Target, an Hpt domain-containing protein from Panacibacter: MTPDAQLYNLGQLKEIDDNEDFILQVITIFLETVPSNAEALVKACAEKDWEQVYFFAHKIKANVTLLSMDMITEDVKFVEQSAKNRININMIADKVNFIDGIIKNAAGQMKKDFDFK

Starting nanobody, numbered sequentially rather than by an antibody scheme: QVQLQESGGGLVQAGGSLRLSCAVSGITSPILLTYWYRQAPGKQRELVAIILFDGDTKYADSAKGRFTISRDNTKNTVYLQMDNLKPEDTAVYYCNAFIDSEKYWGQGTQVTVSS

Computed backbone of the complex, before any changes:
């Protein structure tokens, strides 16, 4: 089970600004908000609250895009649009669970990479 | 074409307040993030505050509790409310935005805090 694939990268973020405090603050925003938003997304999906599914997928998309989390980017976009338009509803639950799992693993990688406790 | 225009700087006495504005025009895509940094003469630039398009914010330690970043989506304008200003807040303040994989920045606005 080692080595694990890197689930995010800093390339796009460094093109915006390579200042270390800027990068750390964006990582900190992810760690403080995105896992919680992913849990809320899972709950909204289980409750079939498609407005909230759209809302939390939309919030997650910002951070996933910034940190180039390519493994889930298309799934997040799919969930967002499917919930907004009320189409492909039967496909949302598996994607939401996959997104949540990847976000949890990425958060673990970020904590390790940036020496968070 | 995309343009950022900062405003709201000026001279203020210590303890006072200013509100900086960063107006973004010419966009056809959502602003992914906006941030303020500042630079005083002879010092390295310092991140002040970040706001993501989902509304999440983060502040540098020097700004926490005194500064508030906010956004008015109807005007495509980001604000930096600066309260309880101190002489060490004197700097040129710059607004940066990231839109559709490109970075945009303004020319800065001077904030001067007298004791």

The site was largely helical. It combined a hydrophobic patch (target I16, F22, I29, A62 and L66) with polar neighbours, including Q12, Q25, T33, K59, N63 and the loop residue D17. All structures and outcomes here were computed, not measured. Each mutant was made from, and compared with, the best design so far, called the working design.

According to the prediction, the L33->F/L52->Y mutant bound worse than the starting nanobody. Binder L33 in CDR1 had rested on target F22 and L66, and binder L52 in CDR2 on target I29. Aromatic rings may have crowded this patch, but the mutant could not be placed reliably.

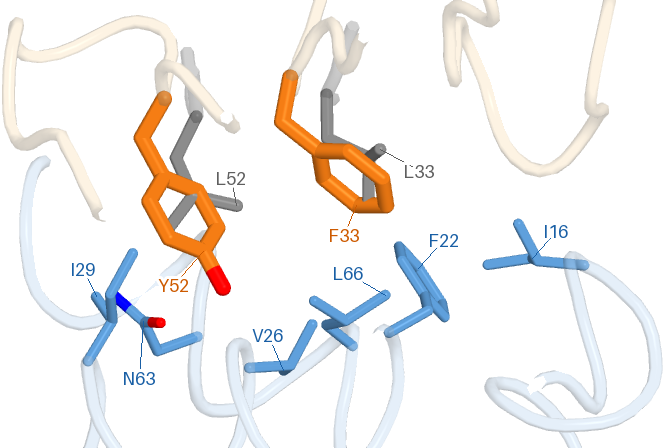
L33->F/L52->Y near target F22, I29 and L66, with old side chains gray, new ones orange and target residues blue. Each close-up shows one of several predicted models, with close polar atoms joined by dashes; only those that persist from model to model count as bonds in the text.

Edited by I50->V/F53->Y in CDR2, the binder was expected to bind less strongly. I50 had contacted target F22 and I29, while F53 lay against target H58 and A62. One replacement removed a methyl group and the other added a hydroxyl; without a dependable pose, neither could be blamed.

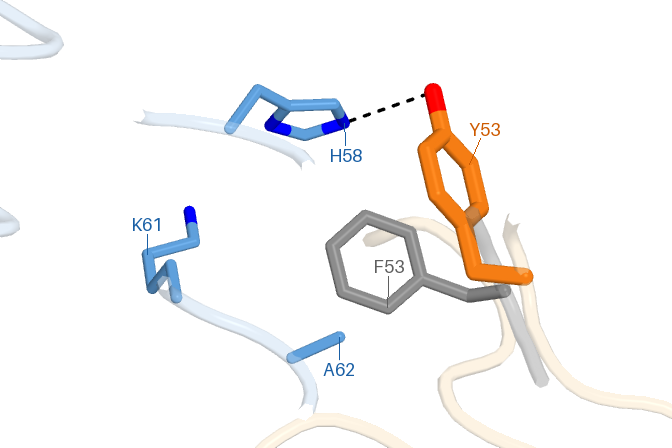
F53->Y beside target H58, K61 and A62.

With D54->G in CDR2, predicted binding went up, and this became the working design. The aspartate had leaned on target K59, whereas glycine hydrogen-bonded to it through the backbone. Glycine's flexibility and lack of a side chain probably let the loop settle closer.

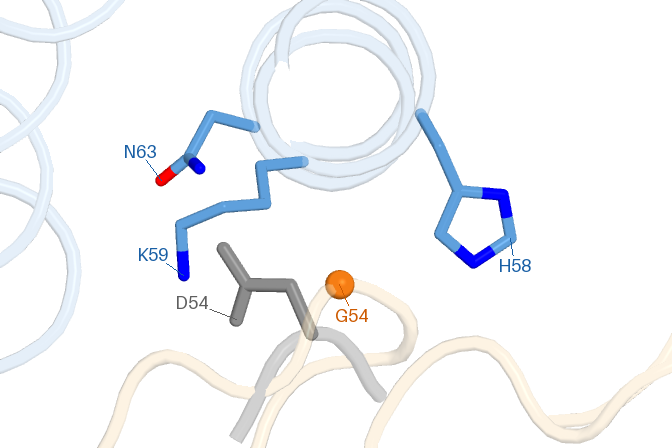
D54->G near target H58, K59 and N63.

Modelled binding with L33->V/G54->D/D56->N worsened sharply, and no trustworthy pose emerged. The mutant shortened a side chain touching target I16, F22 and L66 and undid the glycine. It also neutralized binder D56, which had formed a salt bridge with target K59 and hydrogen bonds with target T33 and N63. Any of these could have contributed.

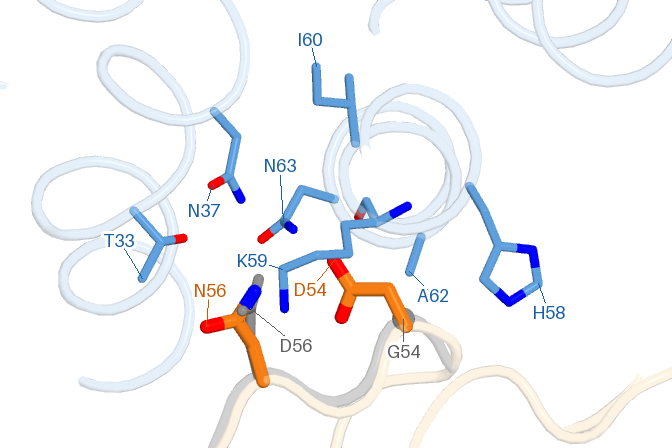
D56->N/G54->D laid onto the earlier pose, near target T33, K59 and N63.

The K58->N replacement in CDR2 enhanced predicted affinity and was kept. Asparagine retained lysine's contacts with target Q25, T28 and I29 but gave up the salt bridge to target E32, and binder L32 lost touch with target A62. The contacts did not explain the gain, though a compact, neutral side chain may have fitted better.

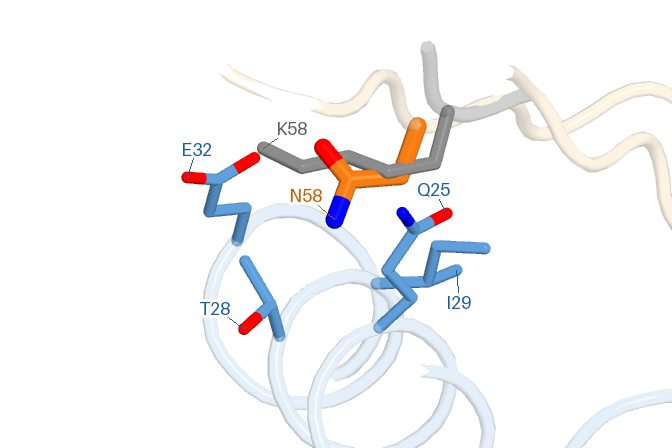
K58->N among target Q25, T28, I29 and E32.

The expected effect of L33->N/K103->P was strongly detrimental, and the pose became uncertain. Asparagine brought a polar group to the site that had faced target F22 and L66. In CDR3, proline could not reproduce lysine's hydrogen bond to the target I16 backbone or its salt bridge with target D17.

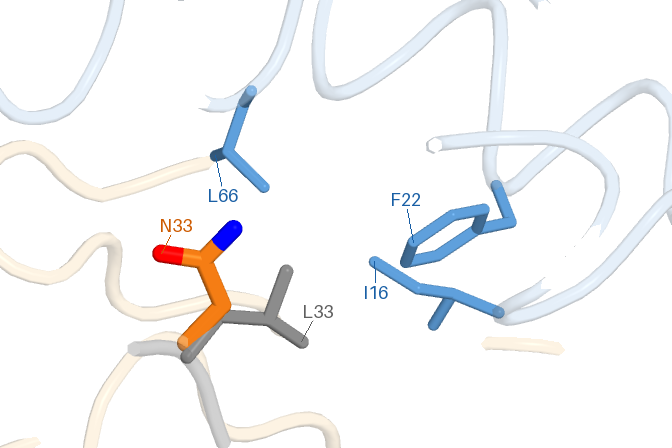
L33->N laid onto the earlier pose, facing target I16, F22 and L66.

The Y35->L/F98->Y mutant was predicted to bind better and became the working design. In CDR1, leucine kept the contact with target F22 but lost tyrosine's hydrogen bond to target D17. In CDR3, Y98 added target Q12 to the existing I16 contact, perhaps outweighing that loss. Binder L52 also traded target I29 for A62.

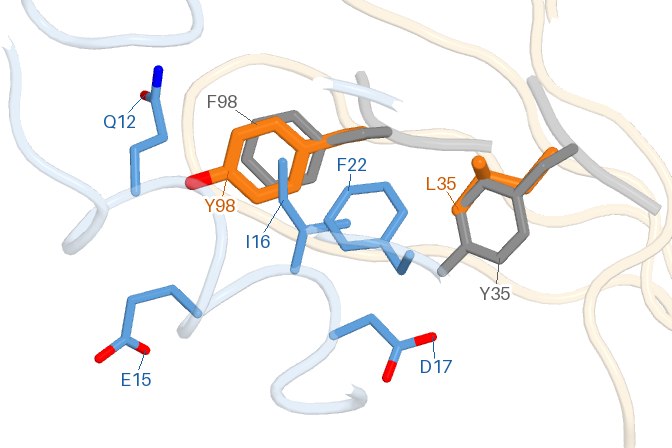
Y35->L/F98->Y near target Q12, I16, D17 and F22.

Given N58->D, the binder was expected to bind less strongly. Aspartate still touched target Q25 and I29 but lost the hydrogen bond to the Q25 backbone, plausibly because it lacks asparagine's donor group. Elsewhere, binder Y59 and K103 gained hydrogen bonds, while L33 and I50 lost packing.

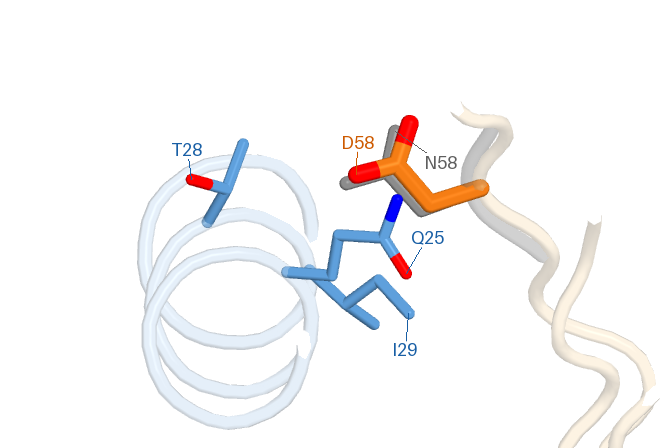
N58->D beside target Q25, T28 and I29.

With G54->R/Y59->Q/K103->W, computed binding fell steeply and the nanobody took a different pose. R54 lay on target I29 instead of bonding to target K59, and Q59 lost tyrosine's faint touch on target Q25. W103 stayed against target I16 but hydrogen-bonded to Q12 rather than the I16 backbone. The new contacts apparently did not make up for the old arrangement.

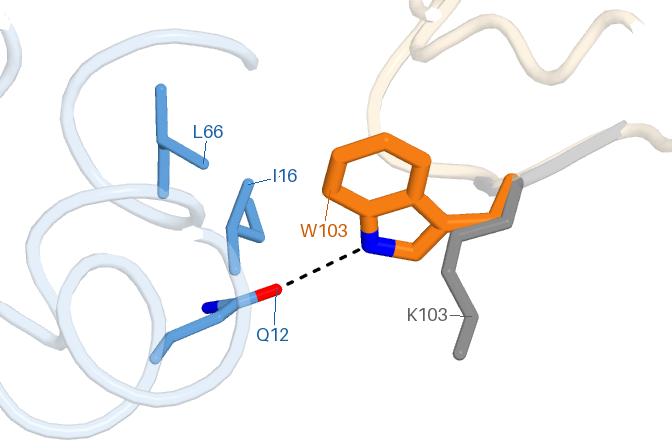
K103->W near target Q12, I16 and L66, with the old binder laid onto the new pose.

Predicted binding with F53->G improved, and the glycine was carried forward. The ring had packed against target H58, K61 and A62, whereas glycine only grazed H58 and A62. Binder I50 and L52, however, both gained contact with target I29, suggesting that the ring had held CDR2 away from a better fit.

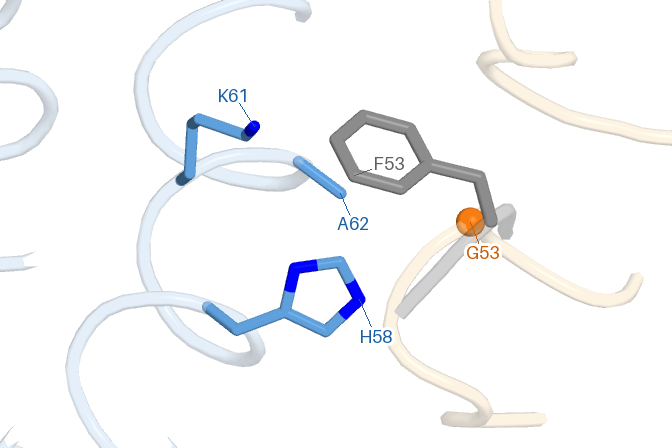
F53->G beside target H58, K61 and A62.

The L52->I/T57->L pair in CDR2 raised modelled affinity and was retained. Isoleucine met the same target residues as leucine (I29, A62, N63 and L66), and position 57 still only brushed target I29. Binder N58 shifted its hydrogen bond from the backbone of target Q25 to the side chain. These small differences left the gain unexplained.

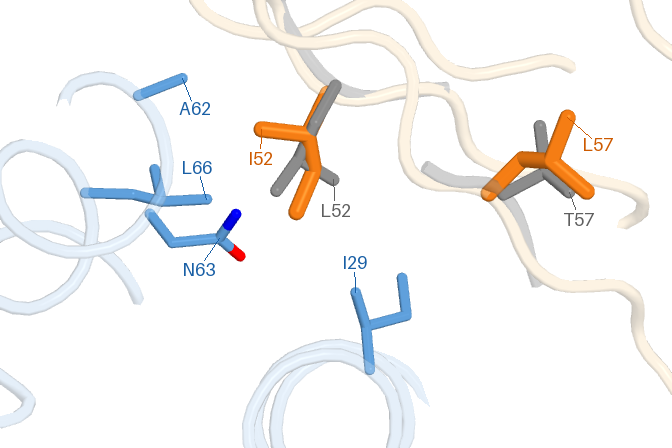
L52->I/T57->L near target I29, A62, N63 and L66.

The computed effect of I52->L/K103->Y was detrimental. Position 52 again kept its partners. Tyrosine stayed on target I16 but lost lysine's hydrogen bonds to the backbone of target E15 and I16, a plausible cost even though framework R45 of the binder gained a salt bridge with target D17.

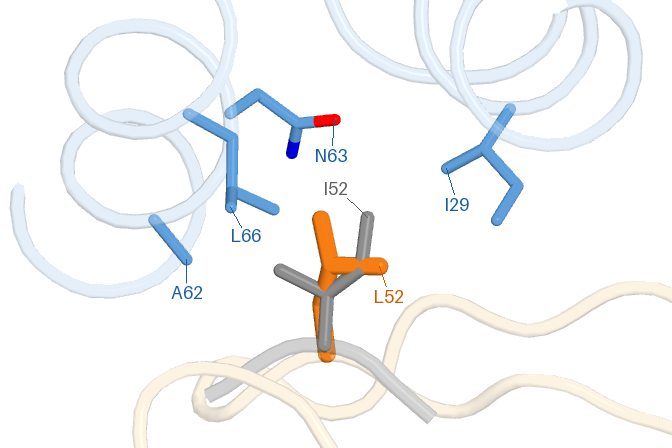
I52->L among target I29, A62, N63 and L66.

According to the prediction, L57->P/N58->F bound far worse than the working design. Phenylalanine lay against target Q25 and I29 but could not keep the hydrogen bond to Q25. Proline made no lasting contact and may have distorted the backbone. Binder L33 also lost target I16.

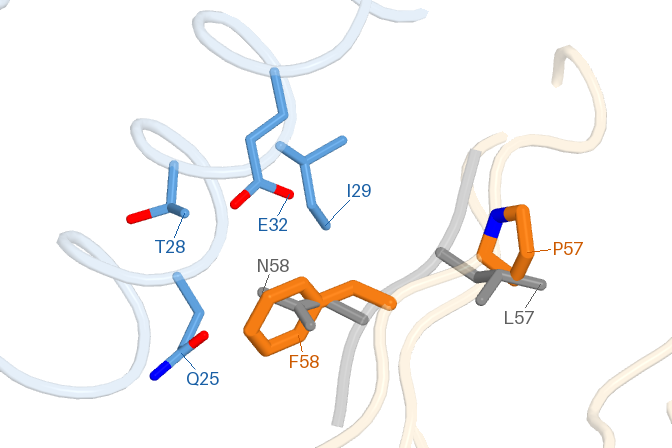
N58->F/L57->P near target Q25, I29 and E32.

Carrying L33->V/L35->Y/Y98->W, the binder was expected to bind more strongly, and all three replacements were kept. Valine held target L66 but released I16 and F22. The restored Y35 hydrogen-bonded to target D17, with which binder K103 also regained its salt bridge. The larger W98 preserved a hydrogen bond to target Q12 and extended its packing from Q12 and I16 to E15. Credit could not be divided, but valine at 33 was evidently tolerable here.

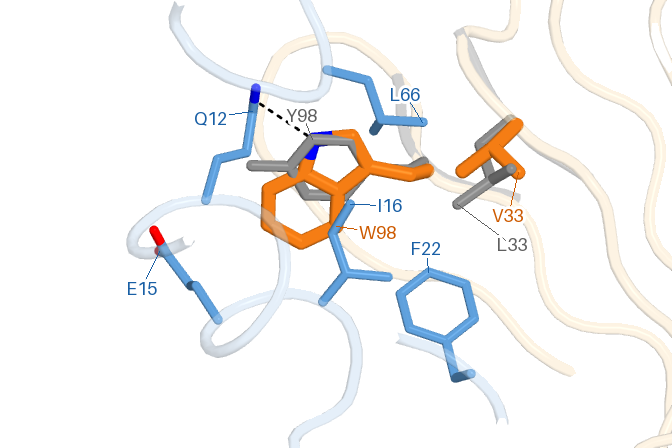
Y98->W/L33->V near target Q12, E15, I16, F22 and L66.

With D56->F/L57->Y, predicted binding dropped sharply. Phenylalanine touched target I29, T33 and K59 but sacrificed aspartate's salt bridge to K59 and hydrogen bonds to T33 and N63, the likeliest cost. Y57 remained marginal to the interface, and binder K103 lost its salt bridge with target D17.

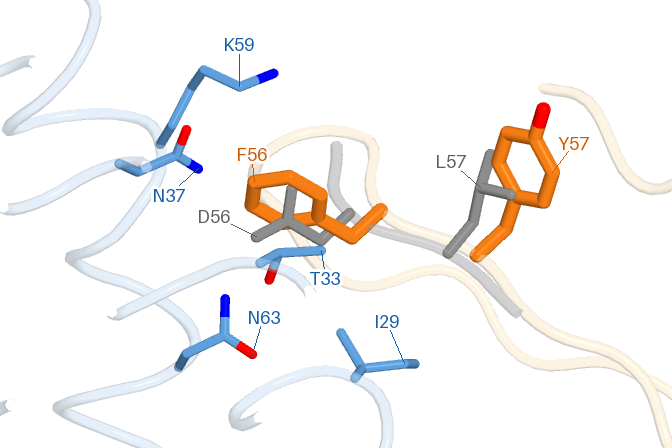
D56->F/L57->Y near target I29, T33, K59 and N63.

Modelled binding with G53->I/G54->N/N58->K worsened greatly, with no credible pose. Both glycines had sat lightly against target H58 and A62, and binder N58 had hydrogen-bonded to target Q25. The mutant gave up three residues that had each improved the prediction individually.

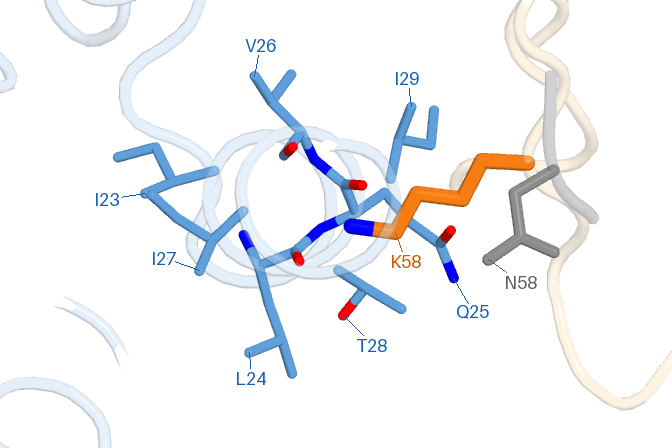
N58->K laid onto the earlier pose, near target Q25, T28 and I29.

The G54->W/D56->Y pair greatly reduced expected affinity and left the pose unresolved. Tryptophan put a bulky ring where glycine had skimmed target H58, K59 and A62, while tyrosine removed the charge paired with K59. Crowding and lost polar bonds were both plausible causes.

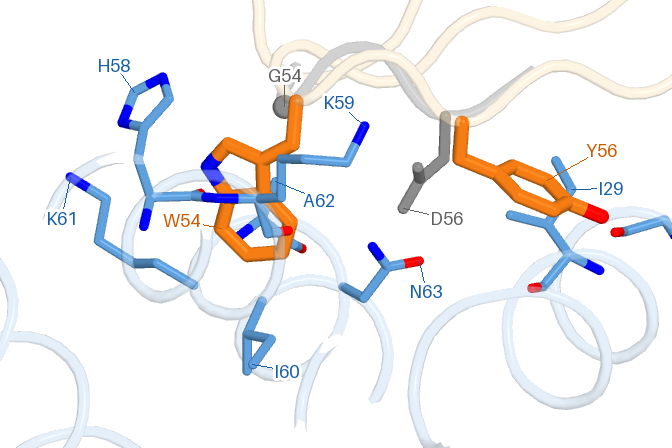
D56->Y/G54->W laid onto the earlier pose, near target H58, K59, A62 and N63.

The predicted effect of Y35->H/G53->H was detrimental. H35 reproduced tyrosine's contacts with target D17 and F22, and H53 only grazed target H58 and A62. Binder G54 and K103 gained hydrogen bonds, but the I52 contact with target N63, the N58 packing on target Q25 and the K103 salt bridge were lost. The interface may have shifted subtly.

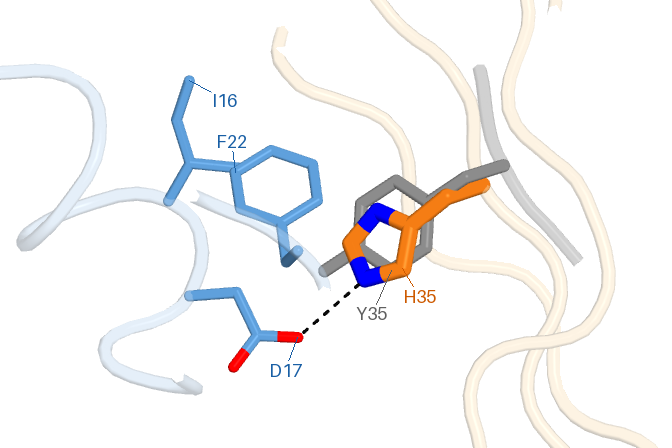
Y35->H beside target I16, D17 and F22.

The best design carried L33->V/L52->I/F53->G/D54->G/T57->L/K58->N/F98->W. It was predicted to bind far better than the start, with a confidently modelled interface.

Final nanobody: QVQLQESGGGLVQAGGSLRLSCAVSGITSPILVTYWYRQAPGKQRELVAIIIGGGDLNYADSAKGRFTISRDNTKNTVYLQMDNLKPEDTAVYYCNAWIDSEKYWGQGTQVTVSS

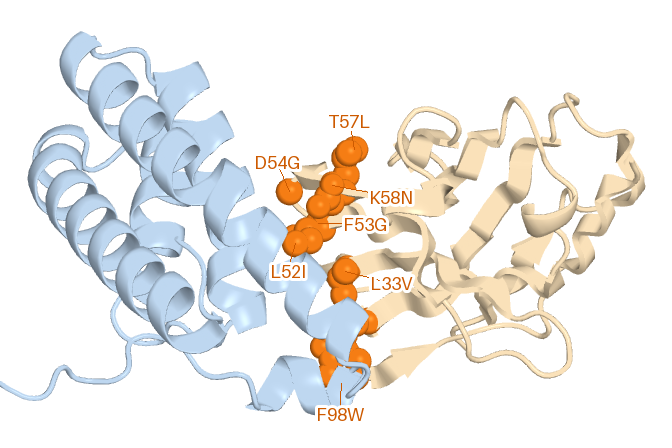
The final complex, with the target pale blue, the binder pale orange and side chains differing from the start as orange spheres.

For this target, the predictions favored aliphatic side chains over the hydrophobic patch: binder L32 and V33 on target L66, I50 on target F22, and I52 between target I29 and L66. They favored a large aromatic at binder 98, against target Q12, E15 and I16. Polar anchors surrounded this core, with binder Y35, R45 and K103 engaging target D17, and binder D56 engaging target T33, K59 and N63. Every mutant that replaced D56 or K103 fared worse, although always alongside other replacements.

The clearest computed preferences, each isolated by a single replacement, were glycine at binder 53 and 54 and a small, neutral hydrogen-bonding residue at binder 58, facing target Q25. The predictions argued against bulk at the CDR2 tip, charge at 58, and trading the polar bonds of D56 or K103 for aromatic packing.